Designing a minibinder against a Pedobacter response regulatory domain

The target is a response regulatory domain-containing protein from Pedobacter, and the sequence used here may be just one domain of it.

Target sequence: MAKRIFVLEDDQGISEIVEMVLESEGYQVSCFSNVASFNAALSAPPADLYLLDIMLPDGNGLEVRKSLSQNELTSKQPVLVMSAHTNSPEDINWPGPQYFIAKPFDIAELTERIASLIKD

Starting binder, a 66-residue minibinder: MSELERMIERLEGMRRRLEARLVRVIASDDEEDREERIAEVIWLIELVNPLIEMIEKVMEELERQQ

Predicted structure:
């Protein structure tokens, strides 16, 4: 069974590229452009990884990460946050820098980080 | 249409949309974040170009095996 990734990103250019890159690596990808649709899609079984952008039209991806960590369905699943380098150091240091990927990133950086987190 | 042909068409469409977006961002009113927006679009084009090149090389190799 292919590993499943949920992507929360409102920029269609970014989400299309990320979707294609991850699908080319064999992942099953679902993309959501807002927090409401992302939350509505959460169900058993959980995705194998959640990839979140911080800036969203109806919320903040760091608040979504916190919510996922508090939800028993998703709390054990890895969450990777896409960040701009100007984000607060406090935000990017919890739960650790490996759970953030800074824009701009290249294809290898994205795919290697996701593969590493899913193996955990 | 083959899966590789569908992928290349999708990537080429993405590139055209990104190039049009770049033109629009460059032409917009001067805003404090215009350079950052330009850099972001260039970043996305630079993600797309090597994917197109990789798929084109795979397609060429498969055609040579015909």
């Amino acid at each position: 069974m292919a590993k499943r990734i949920f992507v929360l990103e409102d920029d269609q250019g970014i989400s299309e590229i990320v979707e294609m890159v991850l699908e080319s690596e064999g992942y099953q990808v679902s993309c959501f452009s807002n927090v409401a649709s992302f939350n509505a899609a959460l169900s058993a079984p959980p995705a194998d990884l959640y990839l979140l952008d911080i800036m969203l039209p109806d919320g903040n991806g760091l608040e979504v990460r916190k919510s996922l960590s508090q939800n028993e369905l998703t709390s054990k699943q890895p969450v990777l946050v896409m960040s701009a380098h100007t984000n607060s150091p406090e935000d990017i240091n919890w739960p650790g820098p490996q759970y953030f990927i800074a824009k701009p990133f290249d294809i290898a950086e994205l795919t290697e980080r996701i593969a590493s987190l899913i193996k955990d | 249409m083959s899966e590789l042909e569908r992928m290349i068409e999708r990537l080429e469409g993405m590139r055209r949309r990104l190039e049009a977006r770049l033109v629009r961002v460059i032409a917009s009113d001067d805003e404090e974040d215009r350079e950052e927006r330009i850099a972001e679009v260039i970043w996305l084009i630079e993600l797309v170009n090597p994917l197109i090149e990789m798929i084109e090389k795979v397609m060429e190799e498969l055609e040579r095996q015909q």

The site takes in a helical stretch of the target from Gly13 to Glu25, the loop residue Asp11 before it, and the loop from Lys103 to Asp106 leading into Ile107. The binder faces it with two helices. All structures and effects on binding here are computed, not measured: they reflect how a structure prediction model judges the interface. Each mutant is made from the running best, initially the starting binder, and compared with it. Mutations are always in the binder.

What happens when L47N puts asparagine in place of a leucine on the second helix?

Result: Predicted affinity is much lower. Leu47 rests against the target's Ile17 and Asp106, whereas the mutant cannot be placed on the target with confidence. Asparagine is close to leucine in size but polar, so the likely cost is covering an amide where it has too few hydrogen-bond partners.

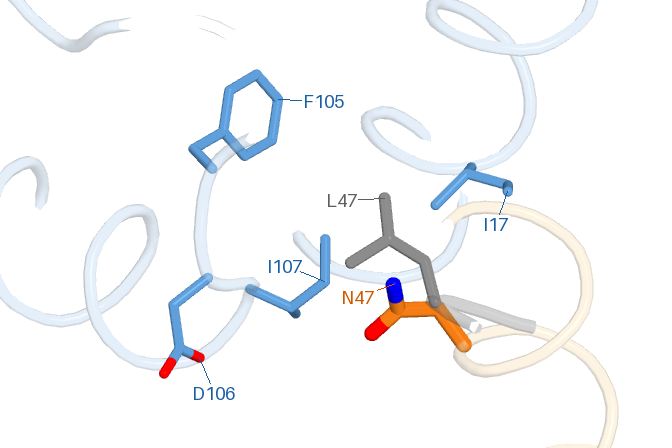
L47N beside the target's Ile17, Phe105, Asp106 and Ile107, with the old side chain gray, the new one orange and target residues blue. Each close-up shows one of several predicted models, with close polar atoms joined by dashes; a bond that most other predictions lack is treated as absent in the text.

How does W43Y, an exchange of aromatic rings on the second helix, fare?

Result: Predicted affinity falls sharply, and no reliable pose emerges. Trp43 lies against the target's Ile14, Lys103, Pro104 and Phe105 and hydrogen-bonds to the Phe105 backbone. Tyrosine has a smaller ring and carries its donor group elsewhere, so it probably cannot provide the packing and the bond together.

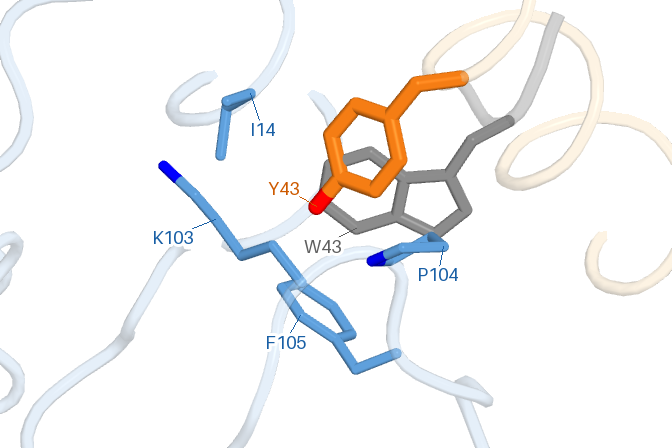
W43Y with the target's Ile14, Lys103, Pro104 and Phe105.

What does R17L, on the first helix, do?

Result: The mutant has lower predicted affinity. The binder's Arg17 forms a salt bridge with the target's Glu16, which uncharged leucine cannot make. The pose becomes uncertain, suggesting that this charge pair helps position the helix.

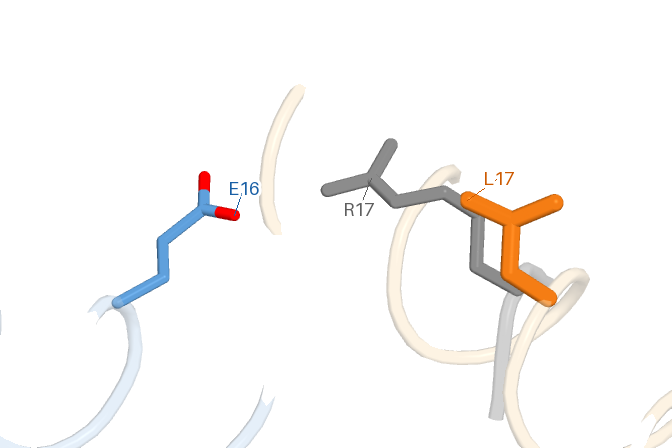
R17L and the target's Glu16.

What if L47I replaces the leucine at position 47 with its isomer?

Result: Predicted affinity is about the same, and the running best keeps Leu47. Isoleucine meets the target's Ile107 instead of Ile17 and Asp106. It seems that an aliphatic side chain of this size can trade one set of neighbours for another at little cost.

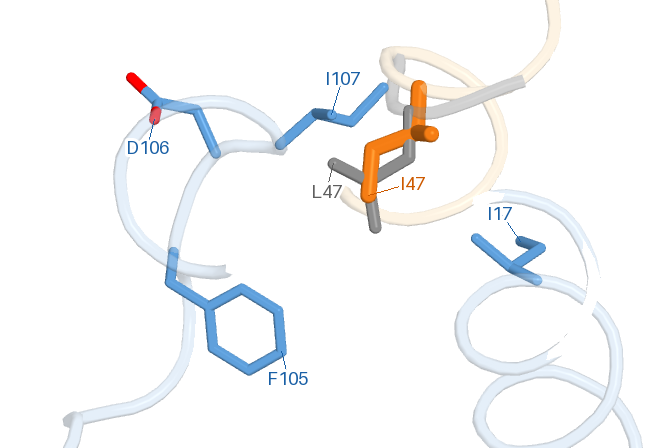
L47I among the target's Ile17, Phe105, Asp106 and Ile107.

How do M14K on the first helix and L47Q on the second act together?

Result: The pair gives far lower predicted affinity and no dependable pose. The binder's Met14 lies across the target's Glu16, Ile17 and Met20, so lysine brings a charge to a largely oily patch. Glutamine puts an amide at position 47, as asparagine did. Either could be responsible, and this mutant cannot separate them.

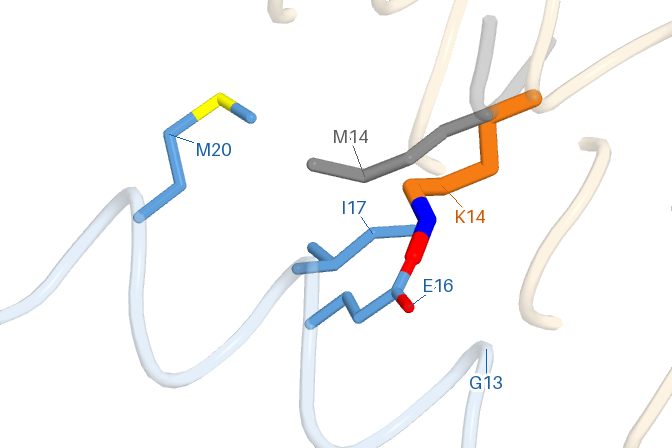
M14K near the target's Gly13, Glu16, Ile17 and Met20.

What is the effect of a large aromatic side chain at position 47, in L47W?

Result: Predicted affinity is lower, though the drop is smaller than with asparagine. The model no longer settles on a pose. Tryptophan is hydrophobic but probably too bulky for leucine's place by the target's Ile17 and Asp106. Taken together, the mutants here suggest that both size and nonpolar character matter.

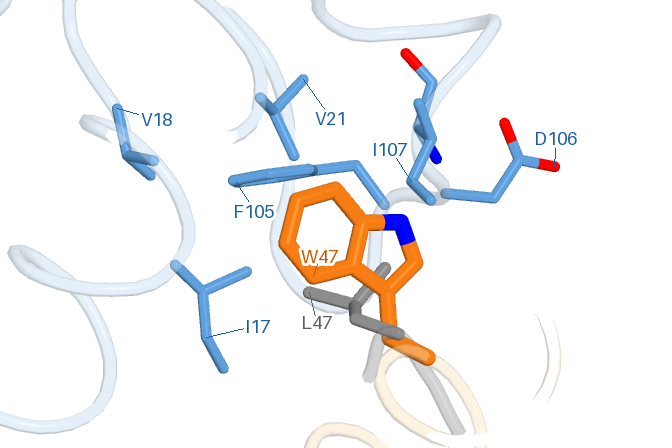
L47W laid onto the earlier design's pose, with the target's Ile17, Val21, Phe105, Asp106 and Ile107.

What comes of combining E40T and I42E on the second helix?

Result: Predicted affinity is much higher, and this mutant becomes the running best. The binder's Glu40 sits close to the target's Asp11, placing negative charges side by side. Neutral Thr40 only grazes the target's Asp11 and Ile14. Position 42 makes no lasting target contact as either isoleucine or glutamate. Relief of repulsion is a plausible explanation, but neither mutation is tested alone, so the gain belongs to the pair.

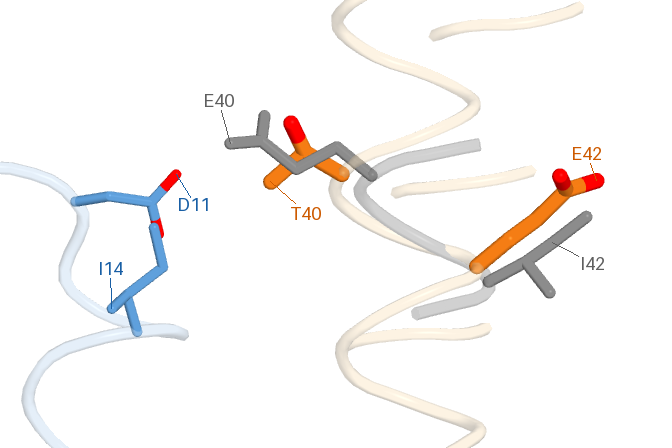
E40T and I42E, with the target's Asp11 and Ile14.

With Thr40 and Glu42 in place, how do the neighbouring mutations W43F and L44H fare?

Result: There is a large loss of predicted affinity, with no trustworthy pose. Phenylalanine lacks the ring NH that tryptophan can offer the target's Phe105 backbone. Histidine brings a polar ring to where Leu44 fits against the target's Gly13, Ile14 and Ile17. Both changes could hurt, and their shares are unknown.

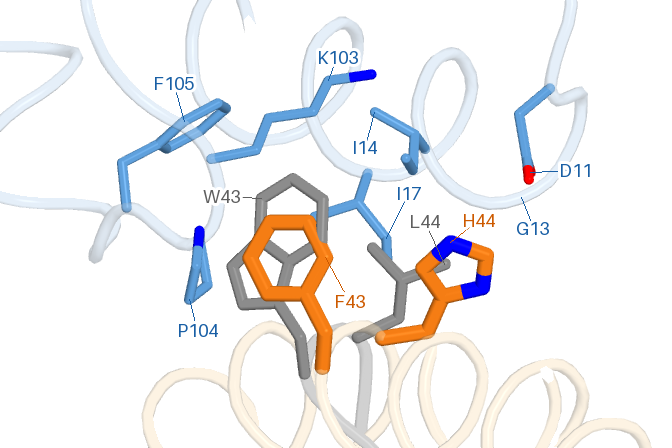
W43F and L44H, with target residues including Gly13, Ile14, Ile17, Pro104 and Phe105.

What about L11D on the first helix together with L44I on the second?

Result: Predicted affinity is far lower, and the binder's placement is uncertain. Aspartate sets a charge where Leu11 touches the target's hydrophobic Met20. Isoleucine keeps position 44 nonpolar but branches nearer the backbone, which may fit poorly against the target's Gly13, Ile14 and Ile17. The loss cannot be assigned to either alone.

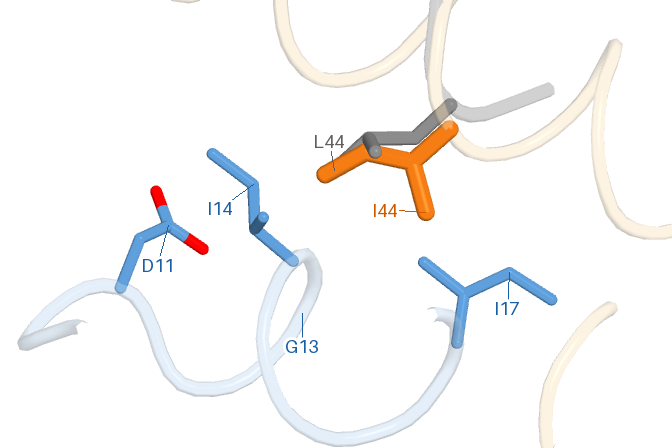
L44I beside the target's Asp11, Gly13, Ile14 and Ile17.

What happens when W43V and L44S make both of these side chains smaller?

Result: Predicted affinity drops steeply, and the model finds no convincing complex. Valine can neither span the target's Ile14 and its Lys103 to Phe105 loop nor hydrogen-bond through its side chain. Serine removes most of the nonpolar surface that Leu44 presents to the target's isoleucines. Together they probably hollow out the interface.

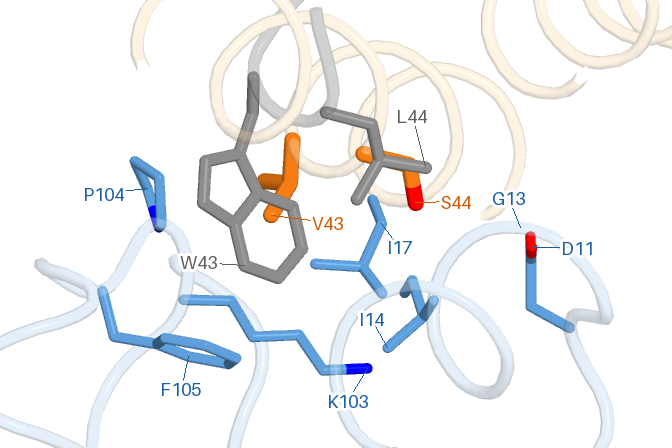
W43V and L44S, with target residues including Ile14, Ile17, Lys103, Pro104 and Phe105.

How does R21K, swapping one positive residue for another on the first helix, compare?

Result: The mutant's predicted affinity is much lower. Arg21 forms a salt bridge with the target's Asp11, while Lys21 holds no stable target contact. The binder's Arg10 also gains a bridge to the target's Glu16 and loses one to Glu23. Added packing, of the binder's Met14 on the target's Ile17 and Leu51 on the target's Val21, does not compensate. Charge alone seems insufficient, and arginine's longer reach and forked guanidinium group may be what secure the bridge.

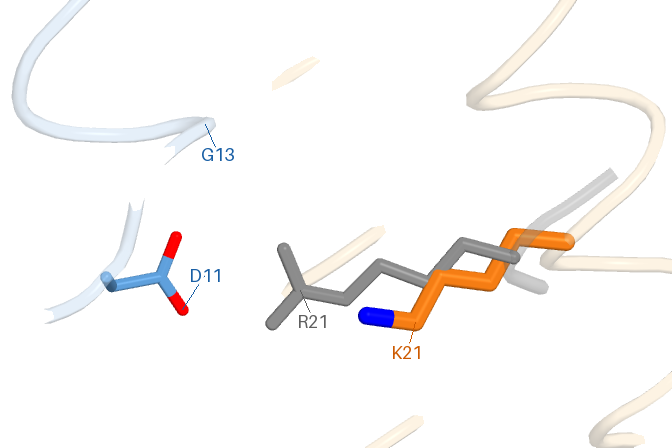
R21K with the target's Asp11 and Gly13.

What does trimming a methionine on the first helix to alanine, in M14A, do?

Result: Predicted affinity is higher, and Ala14 joins the running best. Met14 was leaning on the target's Glu16 and Met20, whereas alanine just brushes Glu16 and Ile17. New contacts appear elsewhere: the binder's Met7, Pro50 and Leu51 meet the target's Ser24, Ile107 and Met20, respectively. A small, helix-friendly residue may let the binder settle more snugly along the site.

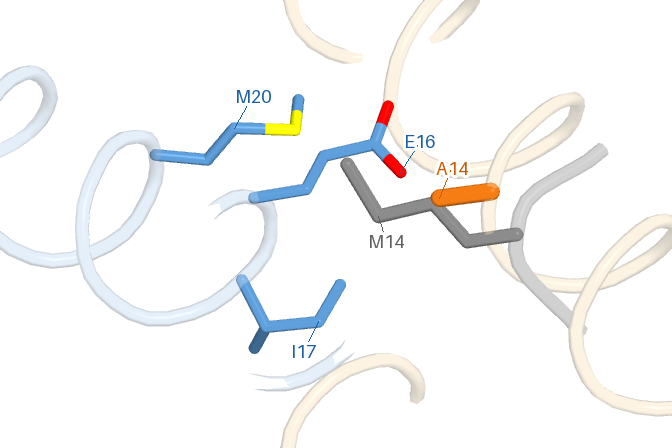
M14A beside the target's Glu16, Ile17 and Met20.

What is the outcome of L44V on its own?

Result: Predicted affinity is far lower, without a well-defined pose. Valine is shorter than leucine and branches at the beta carbon, so it probably fails to fill the space against the target's Gly13, Ile14 and Ile17. This single mutation shows that the position is sensitive even to a nonpolar replacement.

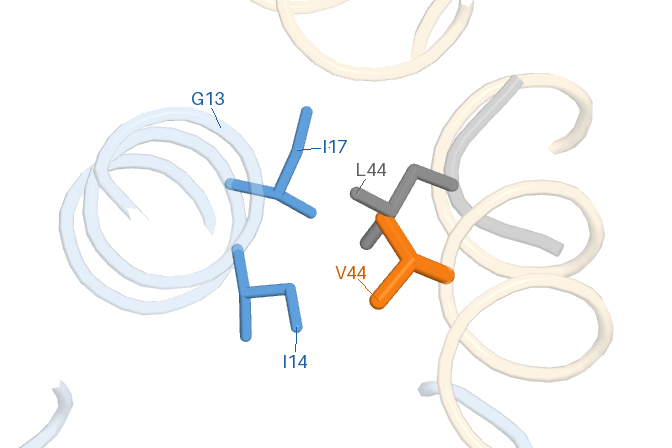
L44V with the target's Gly13, Ile14 and Ile17.

What happens if A14M restores the methionine while E31D shortens an acidic residue in the binder's loop?

Result: This mutant has lower predicted affinity. Met14 returns to the target's Glu16 and Met20, while the binder's Met7, Leu47 and Pro50 lose touch with the target's Ser24, Ile17 and Ile107, respectively. Position 31 stays off the target in both forms. E31D may contribute, but the partial reversal of the changes seen with M14A supports a preference for a small residue at 14.

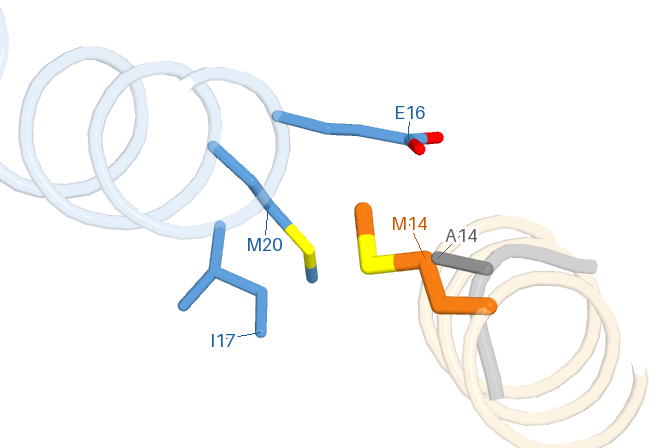
A14M near the target's Glu16, Ile17 and Met20.

How does R21N, with a short neutral side chain at position 21, fare?

Result: Predicted affinity is much lower, and the pose is left in doubt. Asparagine has neither the charge nor the length to reproduce the salt bridge with the target's Asp11. Along with the lysine mutant, this points to a specific preference for arginine.

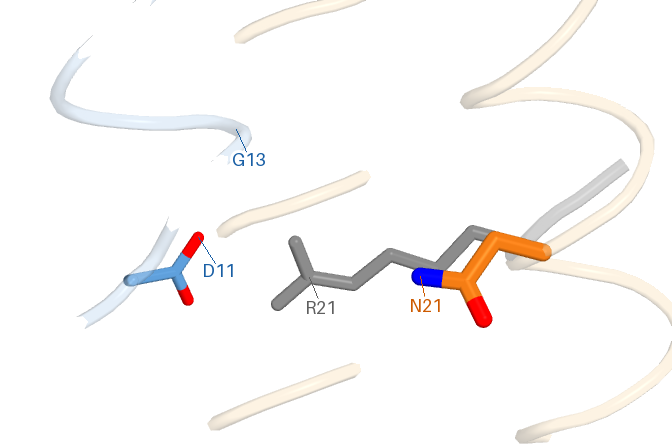
R21N laid onto the earlier design's pose, with the target's Asp11 and Gly13.

What does reversing a charge on the first helix with E9R do?

Result: Predicted affinity is essentially unchanged, so Glu9 stays. Neither glutamate nor arginine makes a persistent contact with the target from here. Although the site is rich in acids, an added positive charge seems to bring little when it has no partner.

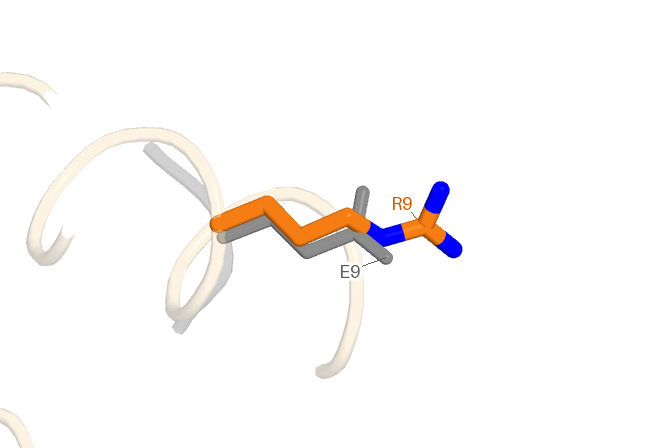
E9R, with no target residue close enough to be drawn.

What follows from pairing L11V with W43E?

Result: Predicted affinity falls a long way, and no credible pose remains. Valine shortens the side chain facing the target's Met20. Glutamate replaces the ring that covers the target's Ile14, Pro104 and Phe105 with a charged group unable to donate the backbone hydrogen bond. Given W43Y, the missing tryptophan is the likelier cause, though L11V is not tested separately.

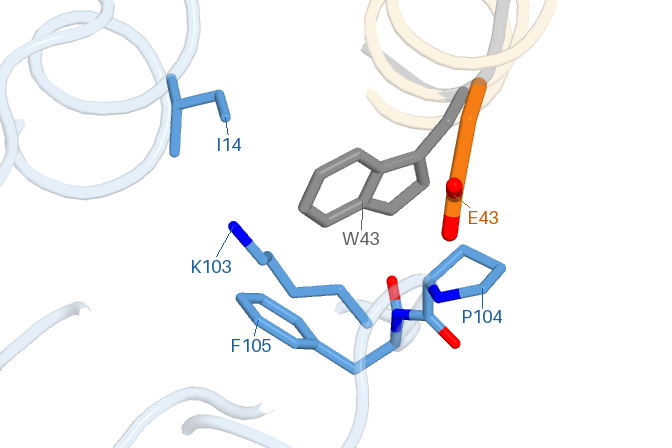
W43E laid onto the earlier design's pose, with the target's Ile14, Lys103, Pro104 and Phe105.

What about position 11 alone, with L11A?

Result: The mutant has higher predicted affinity and becomes the running best. Leu11 presses on the target's Met20, which alanine only skims. The binder's Met54 gains contacts with the target's Val21 and Glu25, while Val48 leaves the target's Ile17, and Pro50 and Leu51 leave its Ile107. Less bulk near Met20 may allow a better seating of the helices, although this exchange of contacts does not fully explain the gain.

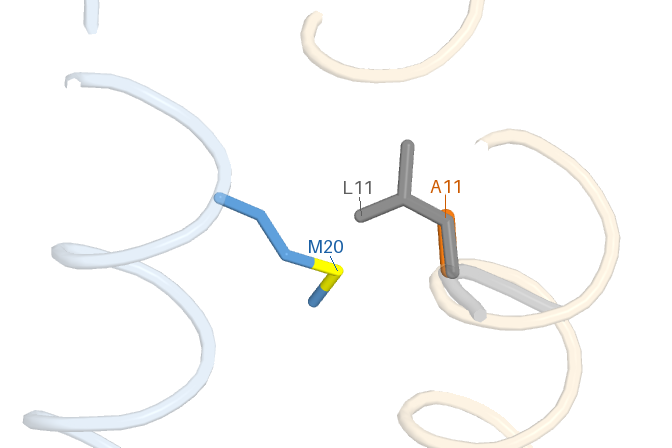
L11A beside the target's Met20.

How do L44N and M54T, both on the second helix, act in combination?

Result: Predicted affinity is far lower. Asn44 still reaches the target's Ile14 and Ile17 but no longer Gly13, and it sets a polar group against nonpolar ones. Thr54 gives up methionine's contacts with the target's Val21, Glu25 and Ile107. The binder's Leu18 also loses the target's Ile17. New contacts from the binder's Leu47, Val48 and Pro50, to the target's Phe105, Ile17 and Ile107 respectively, do not make up the difference. Either mutation could account for the loss.

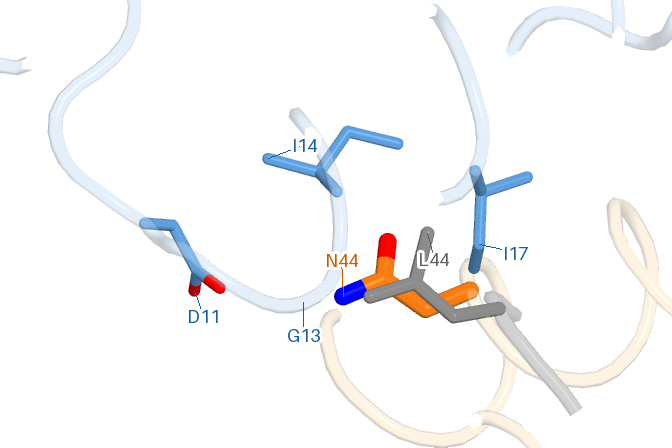
L44N with the target's Asp11, Gly13, Ile14 and Ile17.

The best design overall carries L11A, M14A, E40T and I42E. Its interface is modelled with confidence, and its predicted affinity is much higher than that of the starting binder.

Final sequence: MSELERMIERAEGARRRLEARLVRVIASDDEEDREERIATVEWLIELVNPLIEMIEKVMEELERQQ

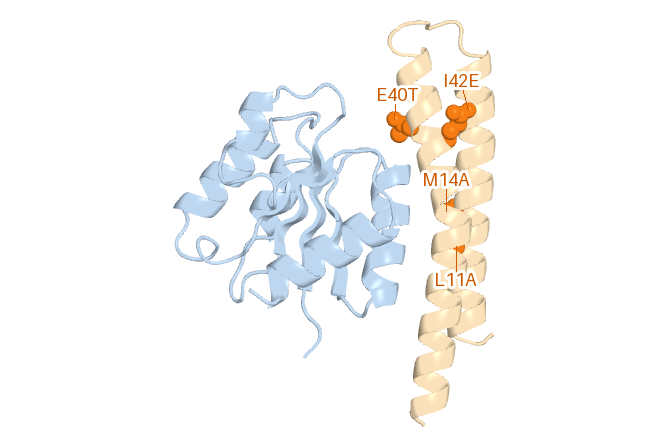
The whole final complex, with the target pale blue, the binder pale orange and the side chains that differ from the start as orange spheres.

The predictions favor a hydrophobic core on the binder's second helix. Position 43 suits tryptophan, covering the target's Ile14 and Lys103 to Phe105 loop and bonding to its backbone. Position 44 suits leucine, against the target's Gly13, Ile14 and Ile17, and position 47 takes leucine or isoleucine. The binder's Leu51 and Met54 extend the packing across the target's Met20, Val21, Glu25 and Ile107, though neither is tested alone.

On the first helix, the predictions favor arginine at 21 for the target's Asp11 and at 17 for its Glu16, with the unmutated Arg10 bridging to the target's Glu19 and Glu23. They also favor alanine at 11 and 14, near the target's Met20, and neutral Thr40 by the target's Asp11, the latter tested only alongside Glu42. They argue against replacing Trp43 or Leu44, putting a polar or oversized residue at 47, substituting even lysine for Arg21 and, more tentatively, placing an acid next to the target's Asp11.